# Designing an antibody against a charged face of an SRPBCC protein

A protein face that mixes acidic, basic and nonpolar side chains poses a problem of placement. Burying a charged group costs it its water, and a partner that attracts one residue may repel the next. Our target, an SRPBCC family protein from Actinomycetes, presents such a face, built mostly from β-strands. The binder is an antibody Fv, with residues numbered sequentially along each chain.

Target sequence: MSEILVEETVDRPIGAVWAVVSDVTGHRLPLTHVTTDPGEPGVGWRFAGVTALGPLRFTDSMVVTRWTPPSPERPDYAEYAVVKTGRLLSGWAEVTLESVAAARTTVRWREEIVVHPYALGRLAAPLTDRAVRAMFRRAVAEMLSRA

Starting antibody: VH: EVQLQESGPSLVKPSQTLSLTCSVTGDSVTSDGWSWIRKFPGNKLEYMGYIRLSGRTYYHPSLKSRISITRDTSKNQYYLQLNSVTTEDTATYYCASRGLSVWGAGTTVTVSS VL: DIVLTQSPATLSVTPGDSVSLSCRASQSVDFDLHWYQQKSHESPRLLIKYALALLSGIPSRFSGSGSGTDFTLSINSVETEDFGMYFCQQSETESYTFGGGTKLEIK

All structures here are predictions, and every outcome is computed from their interfaces rather than measured.

In the starting model, heavy-chain D32 pairs with target R108 and R110, while heavy-chain R52 and R56 reach the acidic patch formed by target D76 and E98. Light-chain K49 and Y50 meet target E94 and its nonpolar neighbours, and light-chain D32 pairs with target R66. Each variant is built on, and compared with, the best design so far, which we call the reference.

## 1. Light-chain L55M

This replacement in CDR-L2 leaves predicted binding essentially unchanged. Leucine only grazes target W92 and E112, whereas the flexible methionine settles against W92. Methionine is a natural partner for an aromatic ring, but exchanging one nonpolar side chain for another apparently adds little here. The starting design remains the reference.

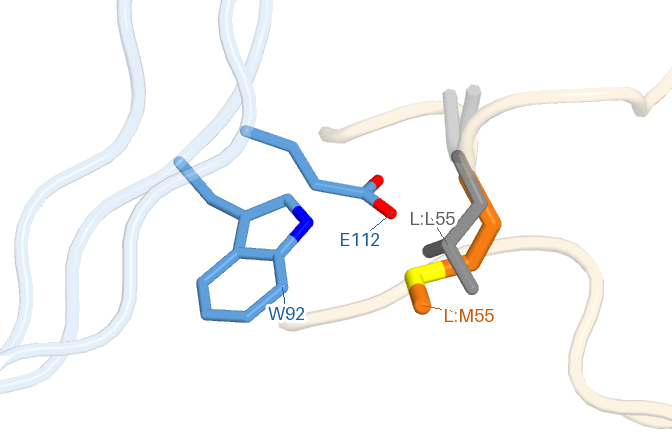
Light-chain L55M beside target W92 and E112, with the old side chain in gray, the new one in orange and target residues in blue. In every panel, a dashed line is a polar contact in that particular model; the description keeps to bonds found in a majority of the models.

## 2. Heavy-chain L53S and R56S, light-chain D32A

Together these replacements are predicted to destabilize the complex severely. In the reference, heavy-chain L53 rests against target E98 and T106 and hydrogen-bonds to E98 through its backbone. Heavy-chain R56 forms a salt bridge with target D76, and light-chain D32 forms one with target R66.

The variant cannot be placed reliably on the target, so we have no new contacts to read. Removing two ion pairs and a nonpolar contact is a plausible cause, but this variant cannot apportion the blame. None of the replacements is kept.

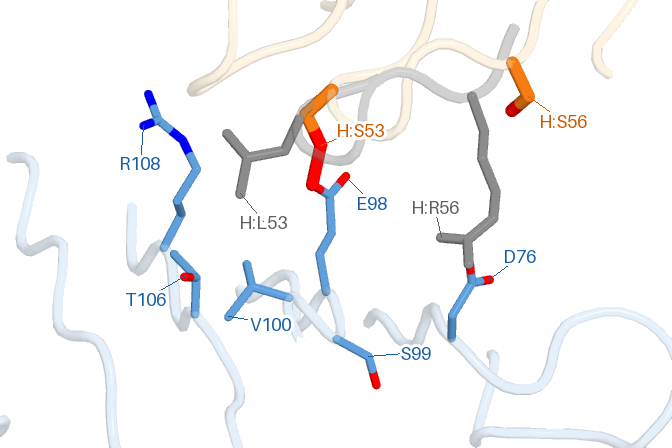
Heavy-chain L53S and R56S with target D76, E98, S99, V100, T106 and R108.

## 3. Light-chain L54M

The prediction puts this variant about level with the reference. The CDR-L2 leucine has no consistent contact with the target, and methionine only brushes target G91 and V114. Elsewhere, heavy-chain R52 and R56 lose some packing against target E98 and D76, respectively. The position seems too peripheral for this exchange to matter, and leucine stays.

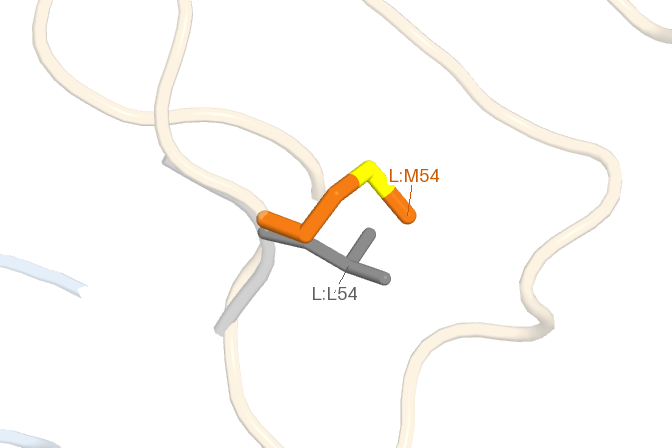
Light-chain L54M, with no target residue near enough to be drawn.

## 4. Heavy-chain L53F

Phenylalanine at this CDR-H2 position makes no appreciable difference to predicted binding. It keeps leucine's packing against target E98 and T106 and extends to R108. However, the backbone hydrogen bonds from heavy-chain positions 53 and 54 to target E98 disappear, as do heavy-chain D32's packing and salt bridge with target R108. The larger ring probably gains about as much as it displaces. The reference is unchanged.

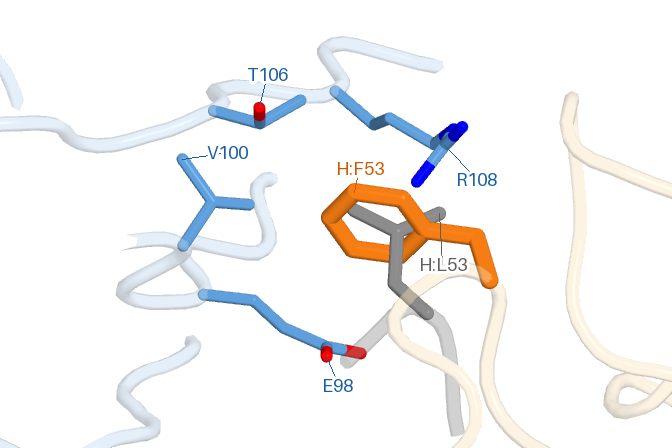
Heavy-chain L53F among target E98, V100, T106 and R108.

## 5. Heavy-chain S54Y, light-chain D30Q and E92Q

This combination is predicted to improve binding. Heavy-chain S54 hydrogen-bonds to target E98, while the tyrosine replacing it lies against target V100 and hydrogen-bonds to T106. Nearby, heavy-chain R56 gains a salt bridge with target E98 and a hydrogen bond to the backbone of S99. Heavy-chain L53 loses its backbone bond to target E98, and heavy-chain D32 its packing against target R108.

The light-chain replacements each remove a negative charge. Q30 in CDR-L1 keeps the contact with target V43, and Q92 in CDR-L3 lightly touches target R66, where glutamate had no steady partner. The gain could come from the rearranged CDR-H2, the reduced charge or both. All three replacements enter the new reference.

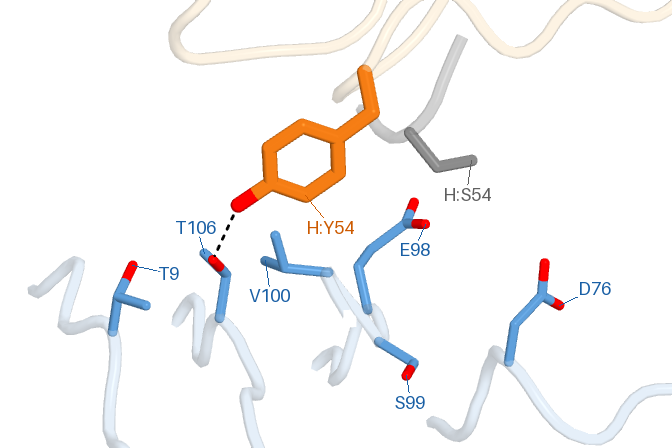
Heavy-chain S54Y with target T9, D76, E98, S99, V100 and T106.

## 6. Heavy-chain R56S

With this single replacement, the variant falls far behind in the prediction. Arginine bridges target D76 and E98 and hydrogen-bonds to the backbone of S99, whereas serine makes no lasting contact. The losses spread: heavy-chain R52 lets go of target E98, and light-chain E94 loses its salt bridge with target R74.

We infer that the long, positive side chain anchors CDR-H2 on the acidic patch and steadies its neighbours. Its removal could also explain much of the result for variant 2, although the background differs. R56 is retained.

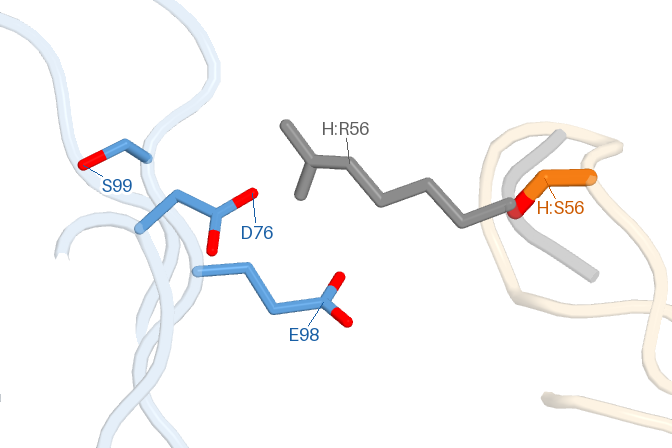
Heavy-chain R56S opposite target D76, E98 and S99.

## 7. Heavy-chain G99D

Aspartate at this CDR-H3 position is predicted to stabilize the complex. Glycine has no steady contact, but the new carboxylate forms a salt bridge with target R110, which heavy-chain D32 gives up. D32 regains its packing against target R108, and heavy-chain Y50 gains a hydrogen bond to target R74.

There are potential costs, since D99 lies near target E94 and light-chain K49 is now close to target R110, both pairings of like charges. Giving target R108 and R110 an aspartate each appears to outweigh them. This variant becomes the reference.

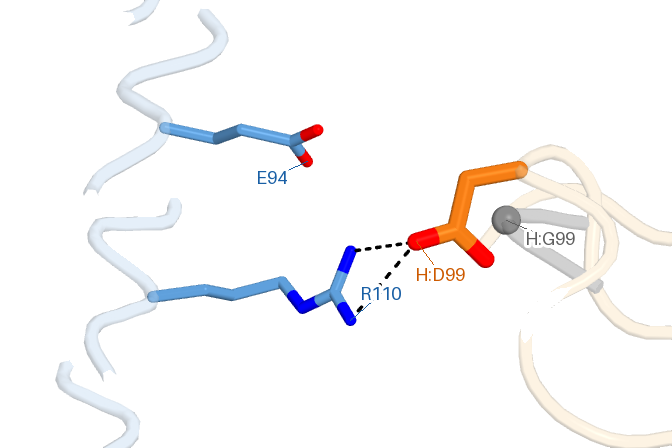
Heavy-chain G99D near target E94 and R110.

## 8. Heavy-chain R52H, light-chain K49T and Y50R

The model predicts that this set greatly impairs binding. In the reference, heavy-chain R52 pairs with target D76 and E98 and lies against Y77. Light-chain K49, a framework residue, contacts target W92 and pairs with E94. Light-chain Y50 covers target T65, A81 and V83 and hydrogen-bonds to E94.

No dependable binding arrangement emerges for the variant. Histidine and threonine probably lack the reach and charge to preserve the salt bridges, and arginine may be a poor substitute for a ring on a partly nonpolar patch. These effects cannot be separated, and all three replacements are dropped.

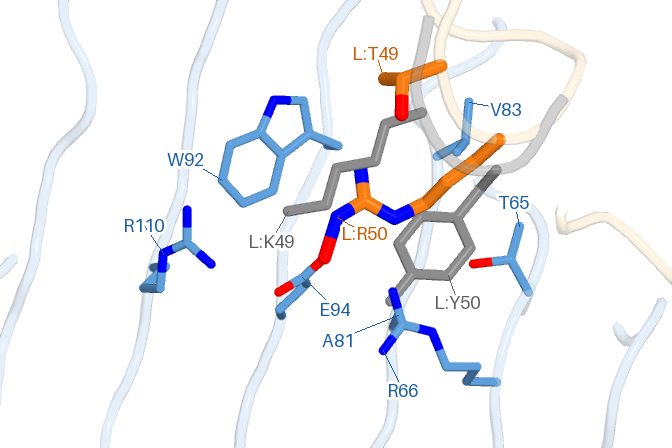
Light-chain Y50R and K49T with target T65, R66, A81, V83, W92, E94 and R110.

## 9. Heavy-chain D99Y

Here the variant comes out behind in the prediction. Tyrosine gives up the salt bridge with target R110 and hydrogen-bonds instead to target Y77 and E79. Heavy-chain D32 resumes its pairing with target R110, and both like-charge encounters introduced in variant 7 vanish.

Even that relief does not compensate. Taken with the glycine comparison, the result suggests that this position benefits from negative charge more than from simply having a side chain. D99 stays.

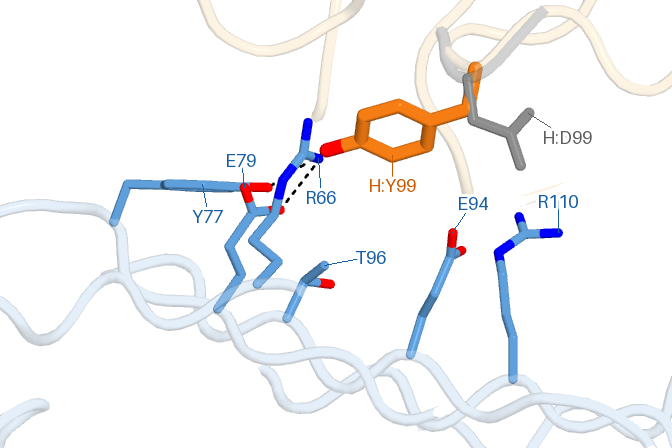
Heavy-chain D99Y among target R66, Y77, E79, E94, T96 and R110.

## 10. Heavy-chain R52H, Y54V and R56T

A large loss of stability is predicted for the complex carrying these CDR-H2 replacements. They remove both arginines that pair with target D76 and E98, along with the tyrosine that lies across target E98, S99 and V100. The modelled placement is too uncertain to yield new contacts.

Variant 6 suggests that losing R56 could be sufficient, so we learn little about the other two positions individually. The reference stands.

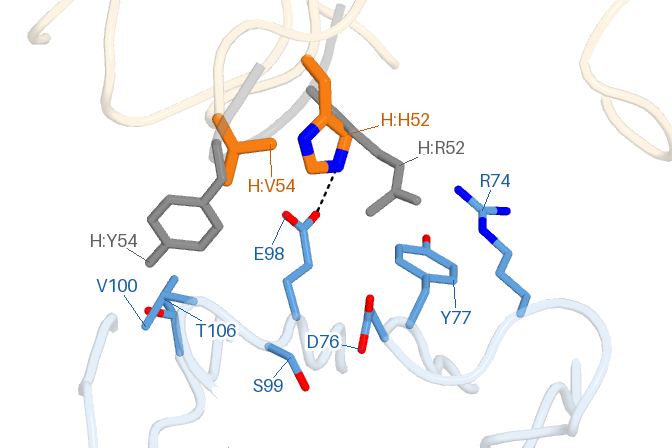
Heavy-chain R52H and Y54V with target R74, D76, Y77, E98, S99, V100 and T106.

## 11. Light-chain L55M

Repeated on the current reference, this replacement neither improves nor impairs predicted binding. Methionine again rests against target W92, where leucine makes only glancing contact with W92 and E112. Agreement between two backgrounds suggests that either nonpolar side chain serves, and leucine is kept.

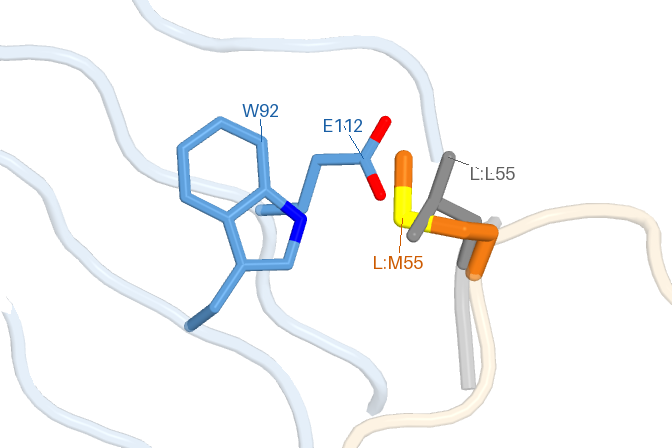
Light-chain L55M next to target W92 and E112.

## 12. Heavy-chain Y54S

Restoring the original serine gives roughly a tie in the prediction. Tyrosine's packing across target E98, S99 and V100 and its hydrogen bond to T106 give way to a hydrogen bond with E98. Heavy-chain R56 loses its salt bridge with target E98, and heavy-chain Y50 its bond to target R74.

Tyrosine is thus dispensable in this background, which cautions against crediting it with the gain in variant 5. The light-chain glutamines may have contributed, but neither is examined alone. The reference keeps Y54.

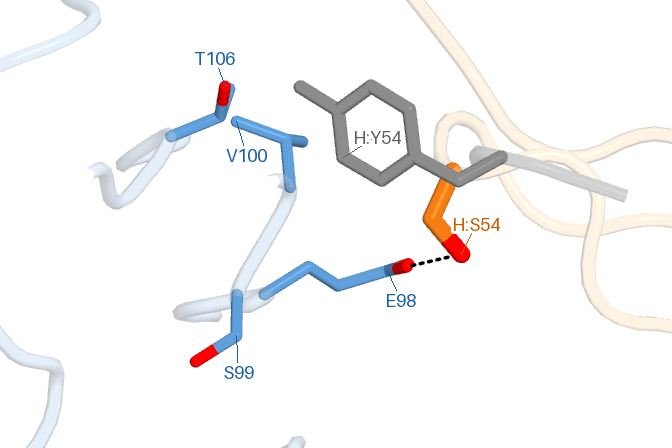
Heavy-chain Y54S with target E98, S99, V100 and T106.

## 13. Heavy-chain D32T

This CDR-H1 replacement is predicted to impair binding. Threonine still lies against target R108 but cannot reproduce aspartate's salt bridge, and heavy-chain Y54 also loses its packing against target E98. Because contact with the arginine survives while the ion pair does not, charge is the likely reason that aspartate does better. It is retained.

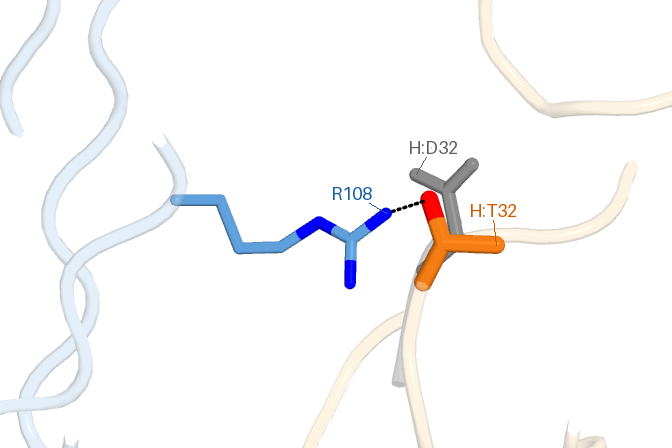
Heavy-chain D32T beside target R108.

## 14. Light-chain D32S

Serine at this CDR-L1 position comes out ahead in the prediction. The salt bridge with target R66 becomes a hydrogen bond, and light-chain Y50 gains packing against the same arginine.

A small, neutral hydroxyl may cost less to desolvate than a carboxylate while letting the tyrosine approach. Compared with variant 13, this suggests that an ion pair's value depends on its surroundings. The variant becomes the reference.

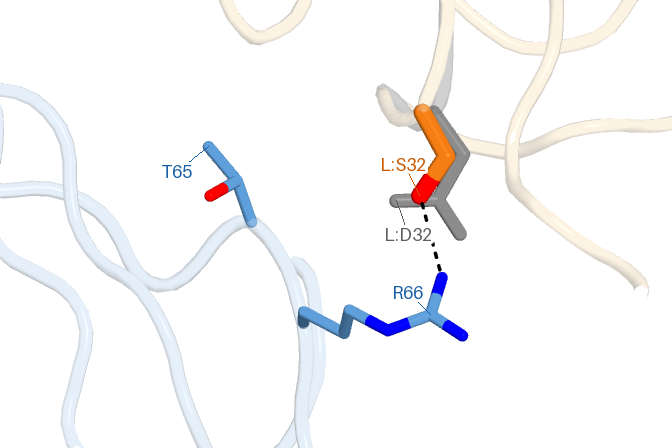
Light-chain D32S with target T65 and R66.

## 15. Light-chain S56R

Predicted binding holds about steady with arginine at this CDR-L2 position. It preserves serine's packing and backbone hydrogen bond with target E112, and adds contacts with target M1 and S2, including a hydrogen bond to the M1 backbone. No salt bridge forms with E112. Contacts with a potentially mobile chain end may be worth little, and serine stays.

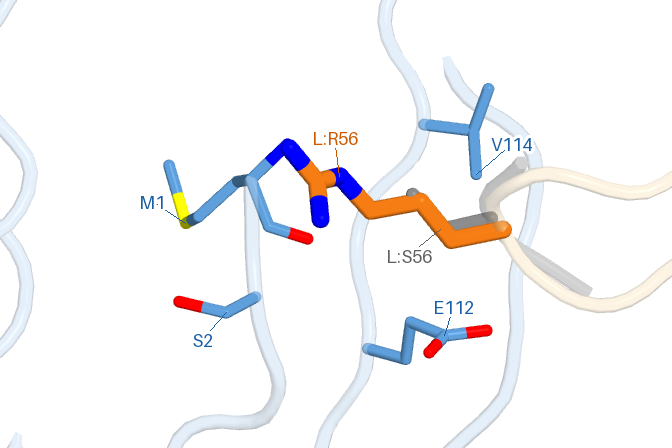
Light-chain S56R near target M1, S2, E112 and V114.

## What this target asks of a binder

The best design overall is variant 14, which carries heavy-chain S54Y and G99D and light-chain D30Q, D32S and E92Q. It is predicted to bind far better than the starting antibody, and its interface is modelled with confidence.

Final antibody: VH: EVQLQESGPSLVKPSQTLSLTCSVTGDSVTSDGWSWIRKFPGNKLEYMGYIRLYGRTYYHPSLKSRISITRDTSKNQYYLQLNSVTTEDTATYYCASRDLSVWGAGTTVTVSS VL: DIVLTQSPATLSVTPGDSVSLSCRASQSVQFSLHWYQQKSHESPRLLIKYALALLSGIPSRFSGSGSGTDFTLSINSVETEDFGMYFCQQSQTESYTFGGGTKLEIK

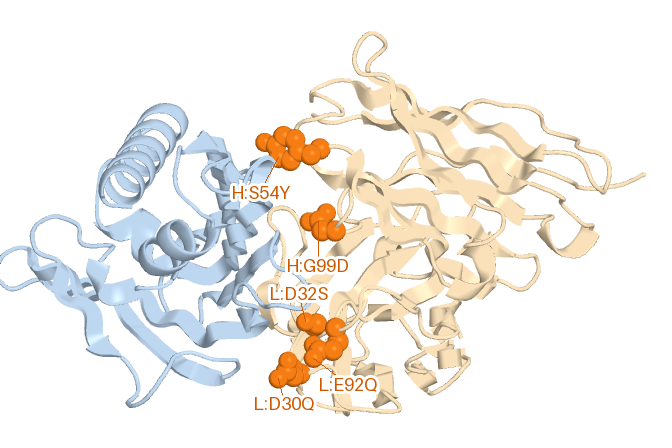
The whole final complex, with the target in pale blue, the antibody in pale orange and side chains that differ from the start as orange spheres.

The predictions favor carefully placed charges on the heavy chain. Target D76 and E98 call for a long, positive side chain at heavy-chain position 56. Heavy-chain R52 shares that patch, although it is never replaced alone. Target R108 and R110 are best served by aspartates at heavy-chain positions 32 and 99.

On the light chain, the favored design offers target R66 a small, neutral hydrogen-bonding partner at position 32 and has glutamines at positions 30 and 92. It keeps light-chain K49 and Y50 against target E94 and the surface around V83 and W92, though the evidence for these two comes only from their contacts and a combined replacement.

The replacements tried at heavy-chain positions 53 and 54 and light-chain positions 54 to 56 make little predicted difference on their own, so extra contact is not enough. Above all, the predictions argue against shortening and neutralizing heavy-chain R56, removing either heavy-chain aspartate, or assuming that every target arginine needs an acidic partner.